Design review of an antibody Fv against a MarR family protein

This site on a MarR family protein is mostly helical, with acidic and basic side chains lying close together among small nonpolar patches. An antibody has to cover those patches while accommodating polar groups that would otherwise be surrounded by water. All structures and binding outcomes here are computed predictions, not measurements.

Target sequence: MSLISHWNTRMDAARAGTEFVDIRPADMRVFGNLRGRSVRLSAIHKEMSFSRQAAQQAVDRLVKHGMLEVTLDPNSKRDKLVSITEKGHRWRSIAADQIRQIETEIADVIGDDAKEELRSALTSLLQATQK

Starting Fv: VH: QVQLQQSGADLVRPGASVKLSCTASGFDIIKYKMHWVKQRPEQGLEWIGRIVAFYGAIKYAPKFQDKATLTADTSSNTAYLQLSSLTSEDTAVYYCGRGPAPDSWGQGTTLTVSS VL: DIVMTQSQKLMSTSVGDRVSITCKASQIVDSRVAWYQQKPGQSPKPLIYLASHRYTGVPDRFTGSGSGTDFTLTINNVQSDDLADYFCLQYRTTPWTFGAGTKLELK

In silico complex, binder last:
């Protein structure tokens, strides 16, 4: 099992015993990629390399679970604005806590200095891919 | 069904060591943190430590650092708590738990250290 | 170590009452507090995590509140099944530490 695969399962495990337990892991990854912002439905399928139908289905399931809400974009006849609900923000707080716990575990293995160097390097790499 | 099945009650002599087990069903321990907690009637609940089996990351409460050893066997889906140099202060009920904070608990193992 | 203080060791109540059990941390623990219920001879039962979030299956009459250092578990409309020991756990800073508990009994 790779580190990334393990960390994904740790994020999935954070849903156990919570109101989020029945949400599909793949839909939760779509939710996470919104990064707490309101986005157009059309932007979701392009940014995540999803078909329009797959993006719509993921958003529809997340709406059914109370994680997202959809409104018409006031500037577009066909586009929809996808926003995060209060329930969705509750999940974001749980996810942040799990990430913090994983960071503490990493520091237990490699030390605080090496963990901070790793975080800085990954942050720099991520910022480069966004531009 | 998520379940943590702990080993049965144990009666041991002072100075000995004991290894308590906690076998999970309904989930894989490699995907979770596993915790151990000691309970005595007048002392309450004490967190012993936790193990993340995937990378072998172990953290002990300082009070237990020279007393307890946490291990895990992912092939048998079992976490272990070993207690060494037993004294009457080690007489307690021991629980295992899983999760970021414990969200499922085993039934507890009563350990009695007789003098 | 962070000390979690539950100032009321014993609380007497009646069915239907509203009860508030407090827990105070000696240092800031943000919202990383959980609450547990325990009945004699049983393992702890999880109620609340992250100060205010109920675990699945926990009735709405249990609510958690607070942040920083001051935390409260409130039980509305107490039922006879709620008579138990209640304790908090901080899980922000190792070693993780529990409060000494508050026993809720019928009066």
């Amino acid at each position: 099992m790779s580190l990334i695969s393990h960390w994904n399962t740790r994020m999935d495990a954070a849903r156990a015993g919570t109101e989020f337990v029945d949400i599909r892991p793949a839909d939760m990854r779509v939710f996470g990629n919104l990064r707490g912002r309101s986005v157009r439905l059309s932007a979701i399928h392009k940014e995540m390399s999803f078909s329009r139908q797959a993006a719509q289905q993921a958003v529809d399931r997340l709406v059914k679970h109370g994680m997202l809400e959809v409104t018409l974009d006031p500037n577009s006849k066909r586009d929809k604005l996808v926003s995060i609900t209060e329930k969705g923000h509750r999940w974001r707080s749980i996810a942040a806590d799990q990430i913090r716990q994983i960071e503490t575990e990493i520091a237990d293995v490699i030390g605080d200095d090496a963990k901070e160097e790793l975080r800085s390097a990954l942050t720099s790499l991520l910022q480069a891919t966004q531009k | 069904q998520v379940q943590l099945q702990q080993s049965g009650a144990d009666l041991v002599r002072p100075g000995a060591s004991v290894k308590l087990s906690c076998t999970a069903s309904g989930f894989d321990i490699i995907k979770y943190k596993m915790h151990w907690v000691k309970q005595r009637p007048e002392q309450g609940l004490e967190w012993i430590g936790r193990i993340v089996a995937f990378y072998g990351a172990i953290k002990y409460a300082p009070k237990f650092q020279d007393k307890a050893t946490l291990t895990a066997d992912t092939s048998s889906n079992t976490a272990y708590l070993q207690l060494s140099s037993l004294t009457s202060e080690d007489t307690a009920v021991y629980y295992c738990g899983r999760g970021p904070a414990p969200d499922s608990w085993g039934q507890g193992t009563t350990l009695t250290v007789s003098s | 170590d962070i000390v979690m203080t539950q100032s009321q060791k014993l609380m007497s109540t009646s069915v239907g009452d509203r009860v508030s059990i407090t827990c105070k941390a000696s240092q800031i623990v943000d919202s990383r507090v959980a609450w547990y219920q325990q009945k004699p001879g049983q393992s702890p039962k999880p109620l609340i995590y992250l100060a205010s979030h109920r675990y699945t299956g926990v009735p709405d009459r249990f609510t958690g509140s607070g942040s920083g250092t001051d935390f409260t578990l409130t039980i509305n409309n107490v039922q006879s099944d709620d008579l138990a020991d209640y304790f908090c756990l901080q899980y922000r800073t190792t070693p993780w530490t529990f409060g000494a508990g508050t026993k809720l009994e019928l009066k």

Numbering runs sequentially along each chain, and binder residues are labelled heavy or light. At the start, heavy Phe54 and Tyr55 lie against the target's N-terminal region, while heavy Lys33 and Arg50 form salt bridges with target Glu105 and Asp108, respectively. Light Tyr49 and Leu50 cover target Ile94.

The first candidate, light Arg32Gln, likely binds on par with the starting design. The arginine in CDR-L1 forms a salt bridge with target Asp97 but also sits near the positive charge of target Arg100. Glutamine hydrogen bonds to Asp97 and carries no charge, so the lost attraction and the relieved repulsion may cancel. The starting design remains the running best.

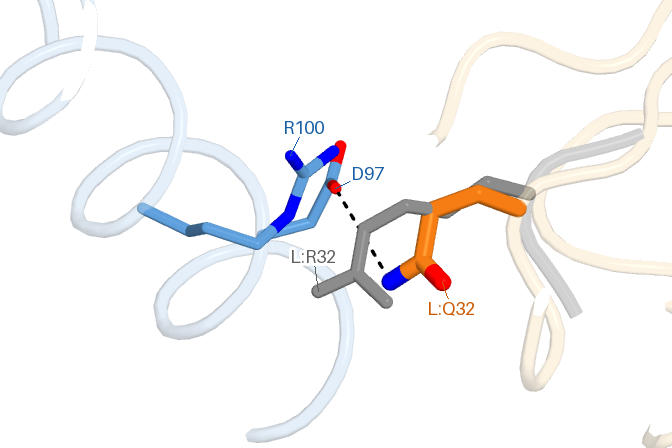
Light Arg32Gln beside target Asp97 and Arg100, with the old side chain gray, the new one orange and target residues blue. In every panel, a dashed line is a polar contact in that particular model; a bond that most other predictions lack is treated as absent in the text.

According to the prediction, heavy Pro100Leu makes the binder far worse at holding the target. The proline in CDR-H3 only grazes target Gln98 and Gln101, and the mutant cannot be placed reliably enough to read its contacts. Proline restricts the backbone, so removing it may unsettle this version of the loop. The mutation is set aside.

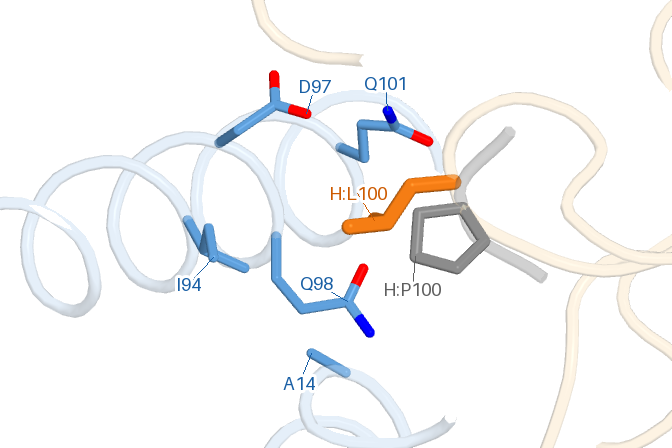
Heavy Pro100Leu, with target Asp97, Gln98 and Gln101 among the residues drawn.

For light His53Asn, the computed result is tighter binding. The histidine in CDR-L2 rests against target Arg90 and Ile94, whereas the smaller asparagine just brushes Arg90. Elsewhere, heavy Pro100 gains a backbone hydrogen bond to target Gln101, and heavy Tyr55 leaves target Val109. Less bulk here may let the Fv settle differently. This candidate becomes the running best.

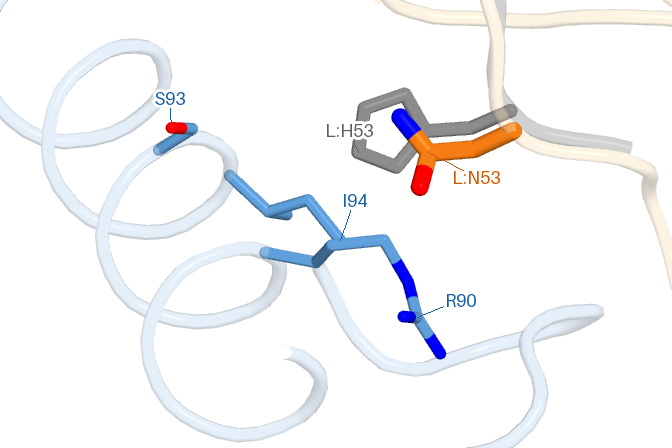
Light His53Asn with target Arg90, Ser93 and Ile94.

With heavy Arg98Met, the binder is expected to be about level with the running best. This CDR-H3 arginine scarcely reaches target Ala16, and methionine makes no lasting contact. Heavy Lys33 also loses its packing against target Glu105. The charge at heavy position 98 seems to matter little, and arginine stays.

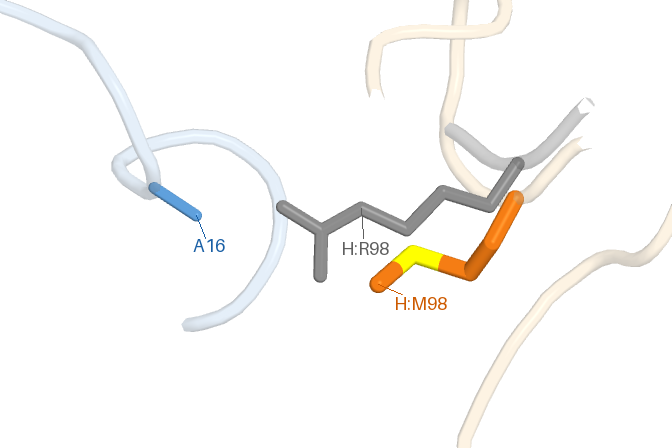
Heavy Arg98Met near target Ala16.

Heavy Lys33Ser, Pro100Leu and Ala101Pro, together with light Arg32Gln, are predicted to make the binder better at holding the target. In CDR-H1, serine gives up the lysine's salt bridge to target Glu105 and hydrogen bond to target Gln101, but removes a positive charge near target Arg10. Light Gln32 likewise removes one near target Arg100 and hydrogen bonds to target Asp97. Heavy Leu100 keeps the backbone hydrogen bond to Gln101 and adds packing against it, while light Trp96 loses touch with that residue. Heavy position 101 has no stable target contact before or after.

Leucine at heavy position 100 fares very differently here than it does alone. The neighbouring new proline may restore loop stiffness, but the other mutations, including the inherited light Asn53, could also be responsible. All four mutations pass into the running best.

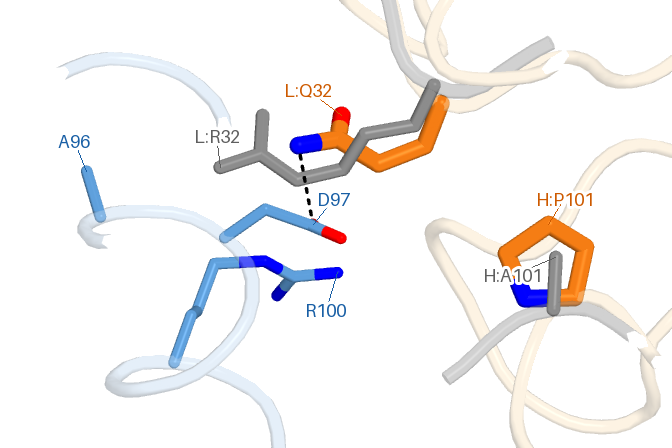
Light Arg32Gln and heavy Ala101Pro with target Ala96, Asp97 and Arg100.

Computed binding for heavy Val52Arg, Lys59Phe and Leu100His with light Gln32Tyr is far weaker. The Fv adopts a different pose. Heavy Arg52 forms salt bridges with target Glu105 and Asp108, and heavy Phe59 lies against target Val109 and Gly111. Heavy His100 hydrogen bonds to target Asp108 and Asp112 instead of Gln101, while light Tyr32 trades target Asp97 for Lys115, Glu116 and Arg119. These new polar contacts apparently do not make up for the original arrangement, and none of the mutations is kept.

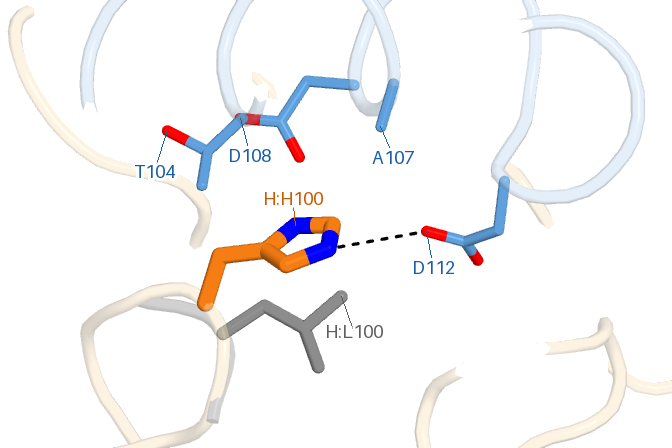
Heavy Leu100His, with the old binder laid onto the new pose, beside target Thr104, Ala107, Asp108 and Asp112.

Heavy Tyr32Arg likely leaves the binder on par with the running best. Either side chain in CDR-H1 leans on target Ala13, and heavy Lys31 picks up a contact with target Met1. Arginine's aliphatic stem may serve as well as the ring against so small a partner. Tyrosine is retained.

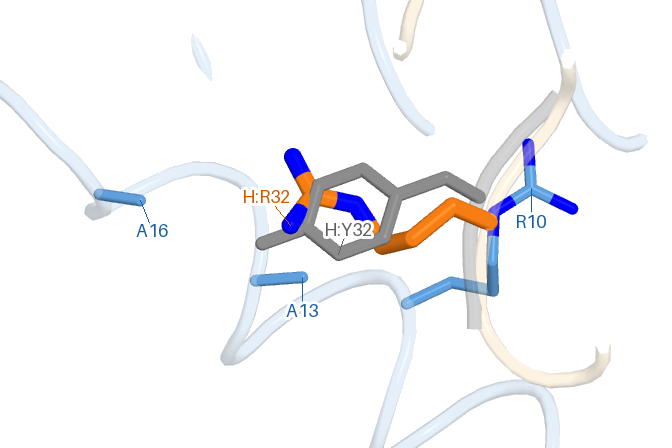
Heavy Tyr32Arg with target Arg10, Ala13 and Ala16.

According to the prediction, heavy Phe54Gln and Leu100Pro with light Tyr55Phe and Thr56Asn make the binder worse at holding the target. Heavy Phe54 in CDR-H2 spans target Met1, Leu3 and His6, whereas glutamine reaches only His6. Heavy Pro100 still touches target Gln101, but its backbone hydrogen bond goes to target Gln98. Light Asn56 keeps the backbone pairing with target Gly17 but loses the threonine's additional hydrogen bond, and light position 55 stays marginal. Lost nonpolar coverage and altered hydrogen bonding could both contribute. The running best stands.

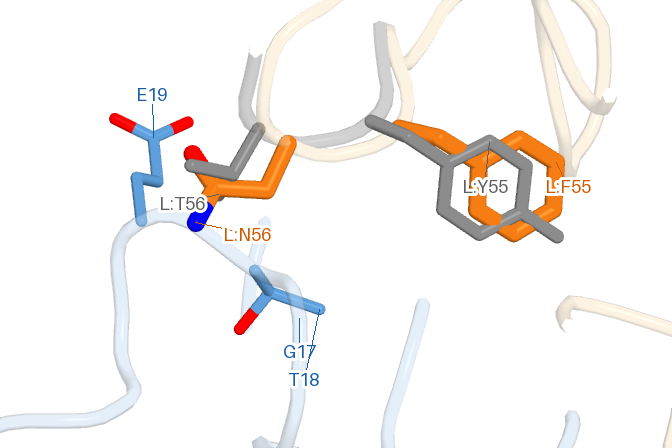
Light Thr56Asn and Tyr55Phe with target Gly17, Thr18 and Glu19.

For light Tyr55Lys, computed binding is essentially unaltered. The tyrosine in CDR-L2 skims target Gly17, and lysine skims both Ala16 and Gly17, so neither engages this loop closely. Light Thr56 gains a hydrogen bond to the backbone of target Thr18 without evident benefit. The mutation is not carried forward.

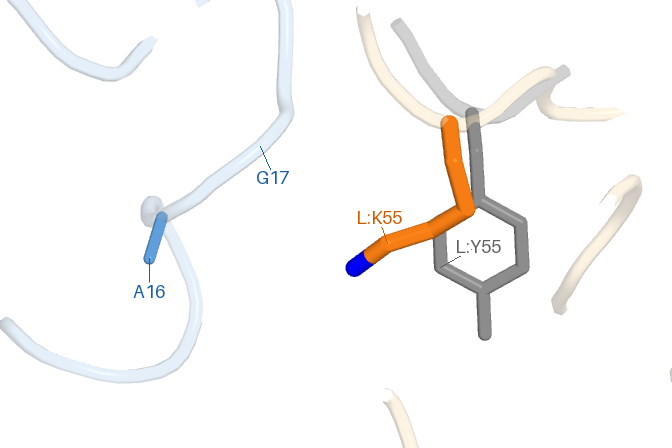
Light Tyr55Lys beside target Ala16 and Gly17.

Light Trp96Tyr likely gives a better binder than the running best. Neither residue at this CDR-L3 position is in steady contact with the target, so the contacts do not explain the gain. The smaller ring might alter how the heavy and light loops fit together. This candidate becomes the running best.

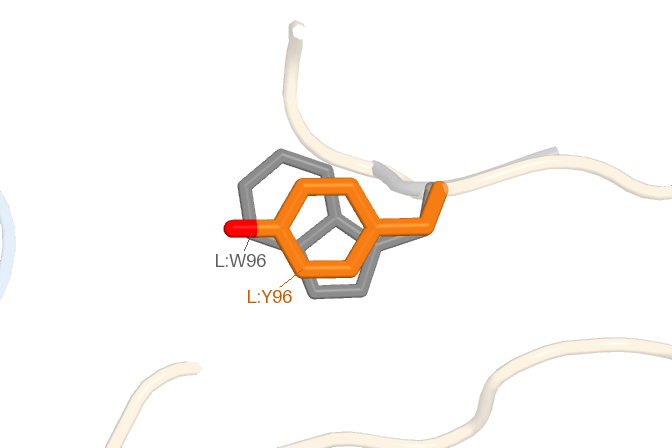
Light Trp96Tyr, with no target residue close enough to be drawn.

Light Gln32Asn is predicted to make the binder no better or worse at holding the target. The shorter amide still hydrogen bonds to target Asp97, though it no longer rests against target Arg100. That packing appears dispensable, and glutamine stays.

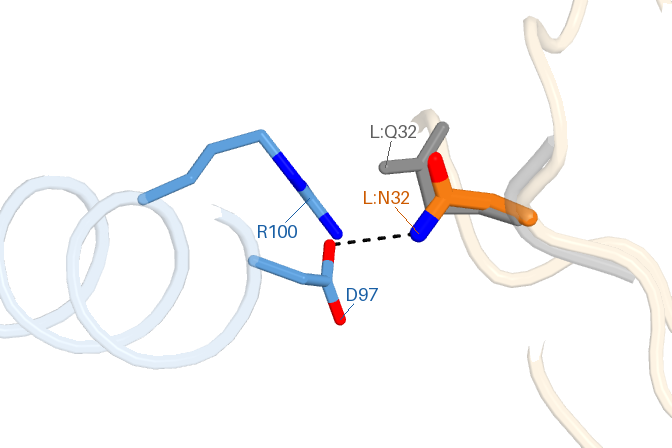
Light Gln32Asn with target Asp97 and Arg100.

The computed effect of heavy Leu100Pro is far weaker binding. Proline still lies against target Gln101 but loses the backbone hydrogen bond to it. The backbone hydrogen bond of light Tyr91 moves from target Arg100 to Gln101, light Gln32 comes away from Arg100, and heavy Lys59 leaves target Asp108. Since proline suits this position in the starting loop, the cost probably depends on context, perhaps because consecutive prolines at heavy positions 100 and 101 constrain CDR-H3 unfavorably. Leucine is retained.

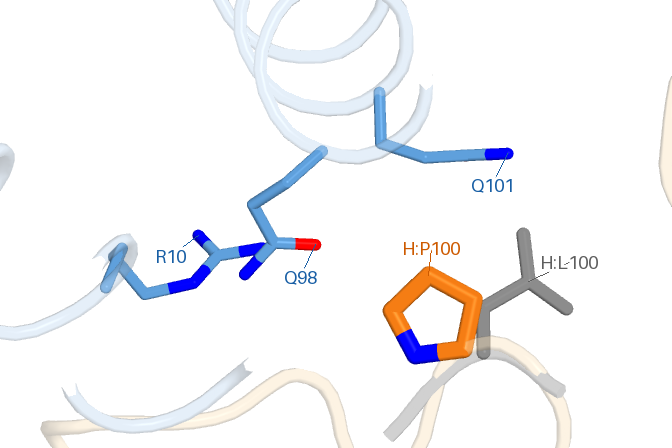
Heavy Leu100Pro with target Arg10, Gln98 and Gln101.

Light Tyr49Asp, Leu50Tyr, Tyr55Phe and Arg92Thr likely give a far poorer binder than the running best. Aspartate at framework position 49 loses the tyrosine's contacts with target Thr18 and Ile94, and light Tyr50 touches target Asp97 but not Ile94. Light Thr92 removes a like charge near target Arg100 but also loses the backbone hydrogen bond to it. Light Phe55 remains peripheral, while heavy Tyr55 switches its hydrogen bond from target Glu105 to Trp7. Uncovering Ile94 is a plausible cause, though no mutation is isolated. The candidate is dropped.

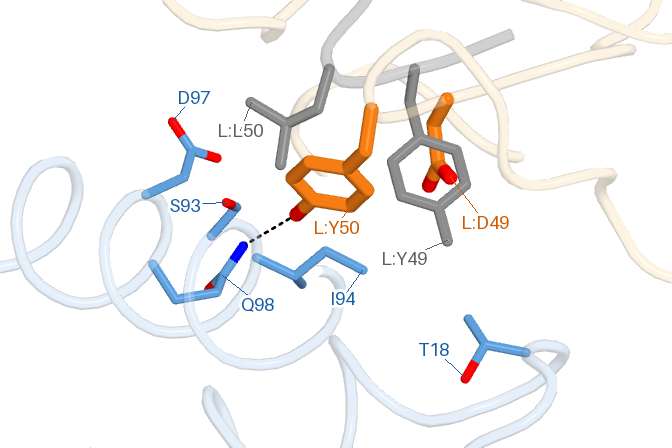
Light Leu50Tyr and Tyr49Asp with target residues including Thr18, Ile94 and Asp97.

According to the prediction, heavy Val52Ile and Ile58Arg with light Leu50Asn and Tyr55Leu make the binder far worse at holding the target. Heavy Ile52 meets target Glu105 as valine does, heavy Arg58 loses a faint contact with target Asp108, and light Leu55 only grazes target Gly17. Light Asn50 stays against target Ile94 and hydrogen bonds to target Ser93, but leaves Asp97. Heavy Tyr55 shifts from target Leu3 and Glu105 to Trp7 and Val109. That shift, or a polar amide against nonpolar Ile94, may account for the loss. The running best is unchanged.

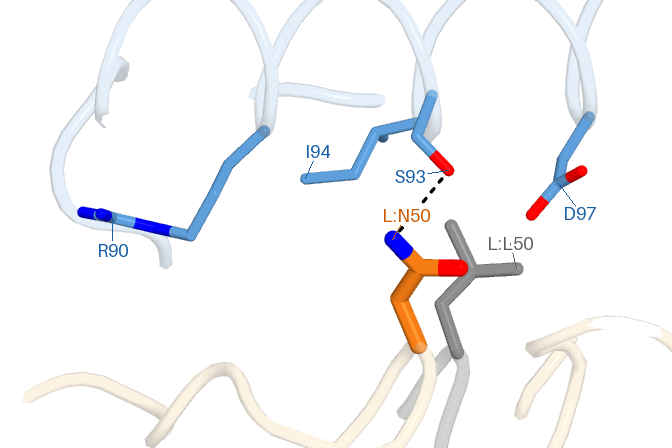
Light Leu50Asn with target Arg90, Ser93, Ile94 and Asp97.

The best design overall carries heavy Lys33Ser, Pro100Leu and Ala101Pro with light Arg32Gln, His53Asn and Trp96Tyr. It is predicted to bind far better than the start, and its interface is modelled with confidence.

Final Fv: VH: QVQLQQSGADLVRPGASVKLSCTASGFDIIKYSMHWVKQRPEQGLEWIGRIVAFYGAIKYAPKFQDKATLTADTSSNTAYLQLSSLTSEDTAVYYCGRGLPPDSWGQGTTLTVSS VL: DIVMTQSQKLMSTSVGDRVSITCKASQIVDSQVAWYQQKPGQSPKPLIYLASNRYTGVPDRFTGSGSGTDFTLTINNVQSDDLADYFCLQYRTTPYTFGAGTKLELK

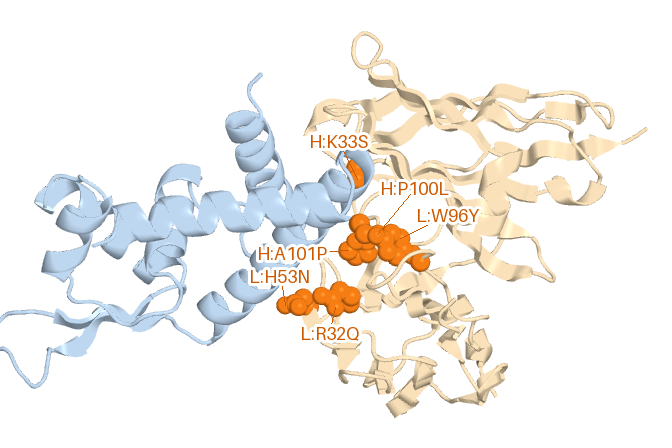
The whole final complex, with the target pale blue, the binder pale orange and the side chains that differ from the start as orange spheres.

The predictions favor aromatic or aliphatic cover for the target's nonpolar patches: heavy Phe54 and Tyr55 around target Leu3, and light Tyr49 and Leu50 over target Ile94, although the evidence comes from combined mutations. The favored pose also pairs heavy Arg50 with target Asp108, heavy Tyr55 with target Glu105, light Thr56 with target Gly17, and the backbones of light Tyr91 and Arg92 with target Arg100. At target Gln101, the preference is for heavy Leu100 in a design that also has heavy Pro101 and Ser33. Either amide at light position 32 serves target Asp97, and asparagine and tyrosine are preferred at light positions 53 and 96.

Heavy positions 32 and 98 and light position 55 tolerate the single mutations tried. The predictions argue against changing heavy position 100 without regard to its surroundings, putting polar side chains on the nonpolar patches, and accepting new salt bridges at the price of the pose.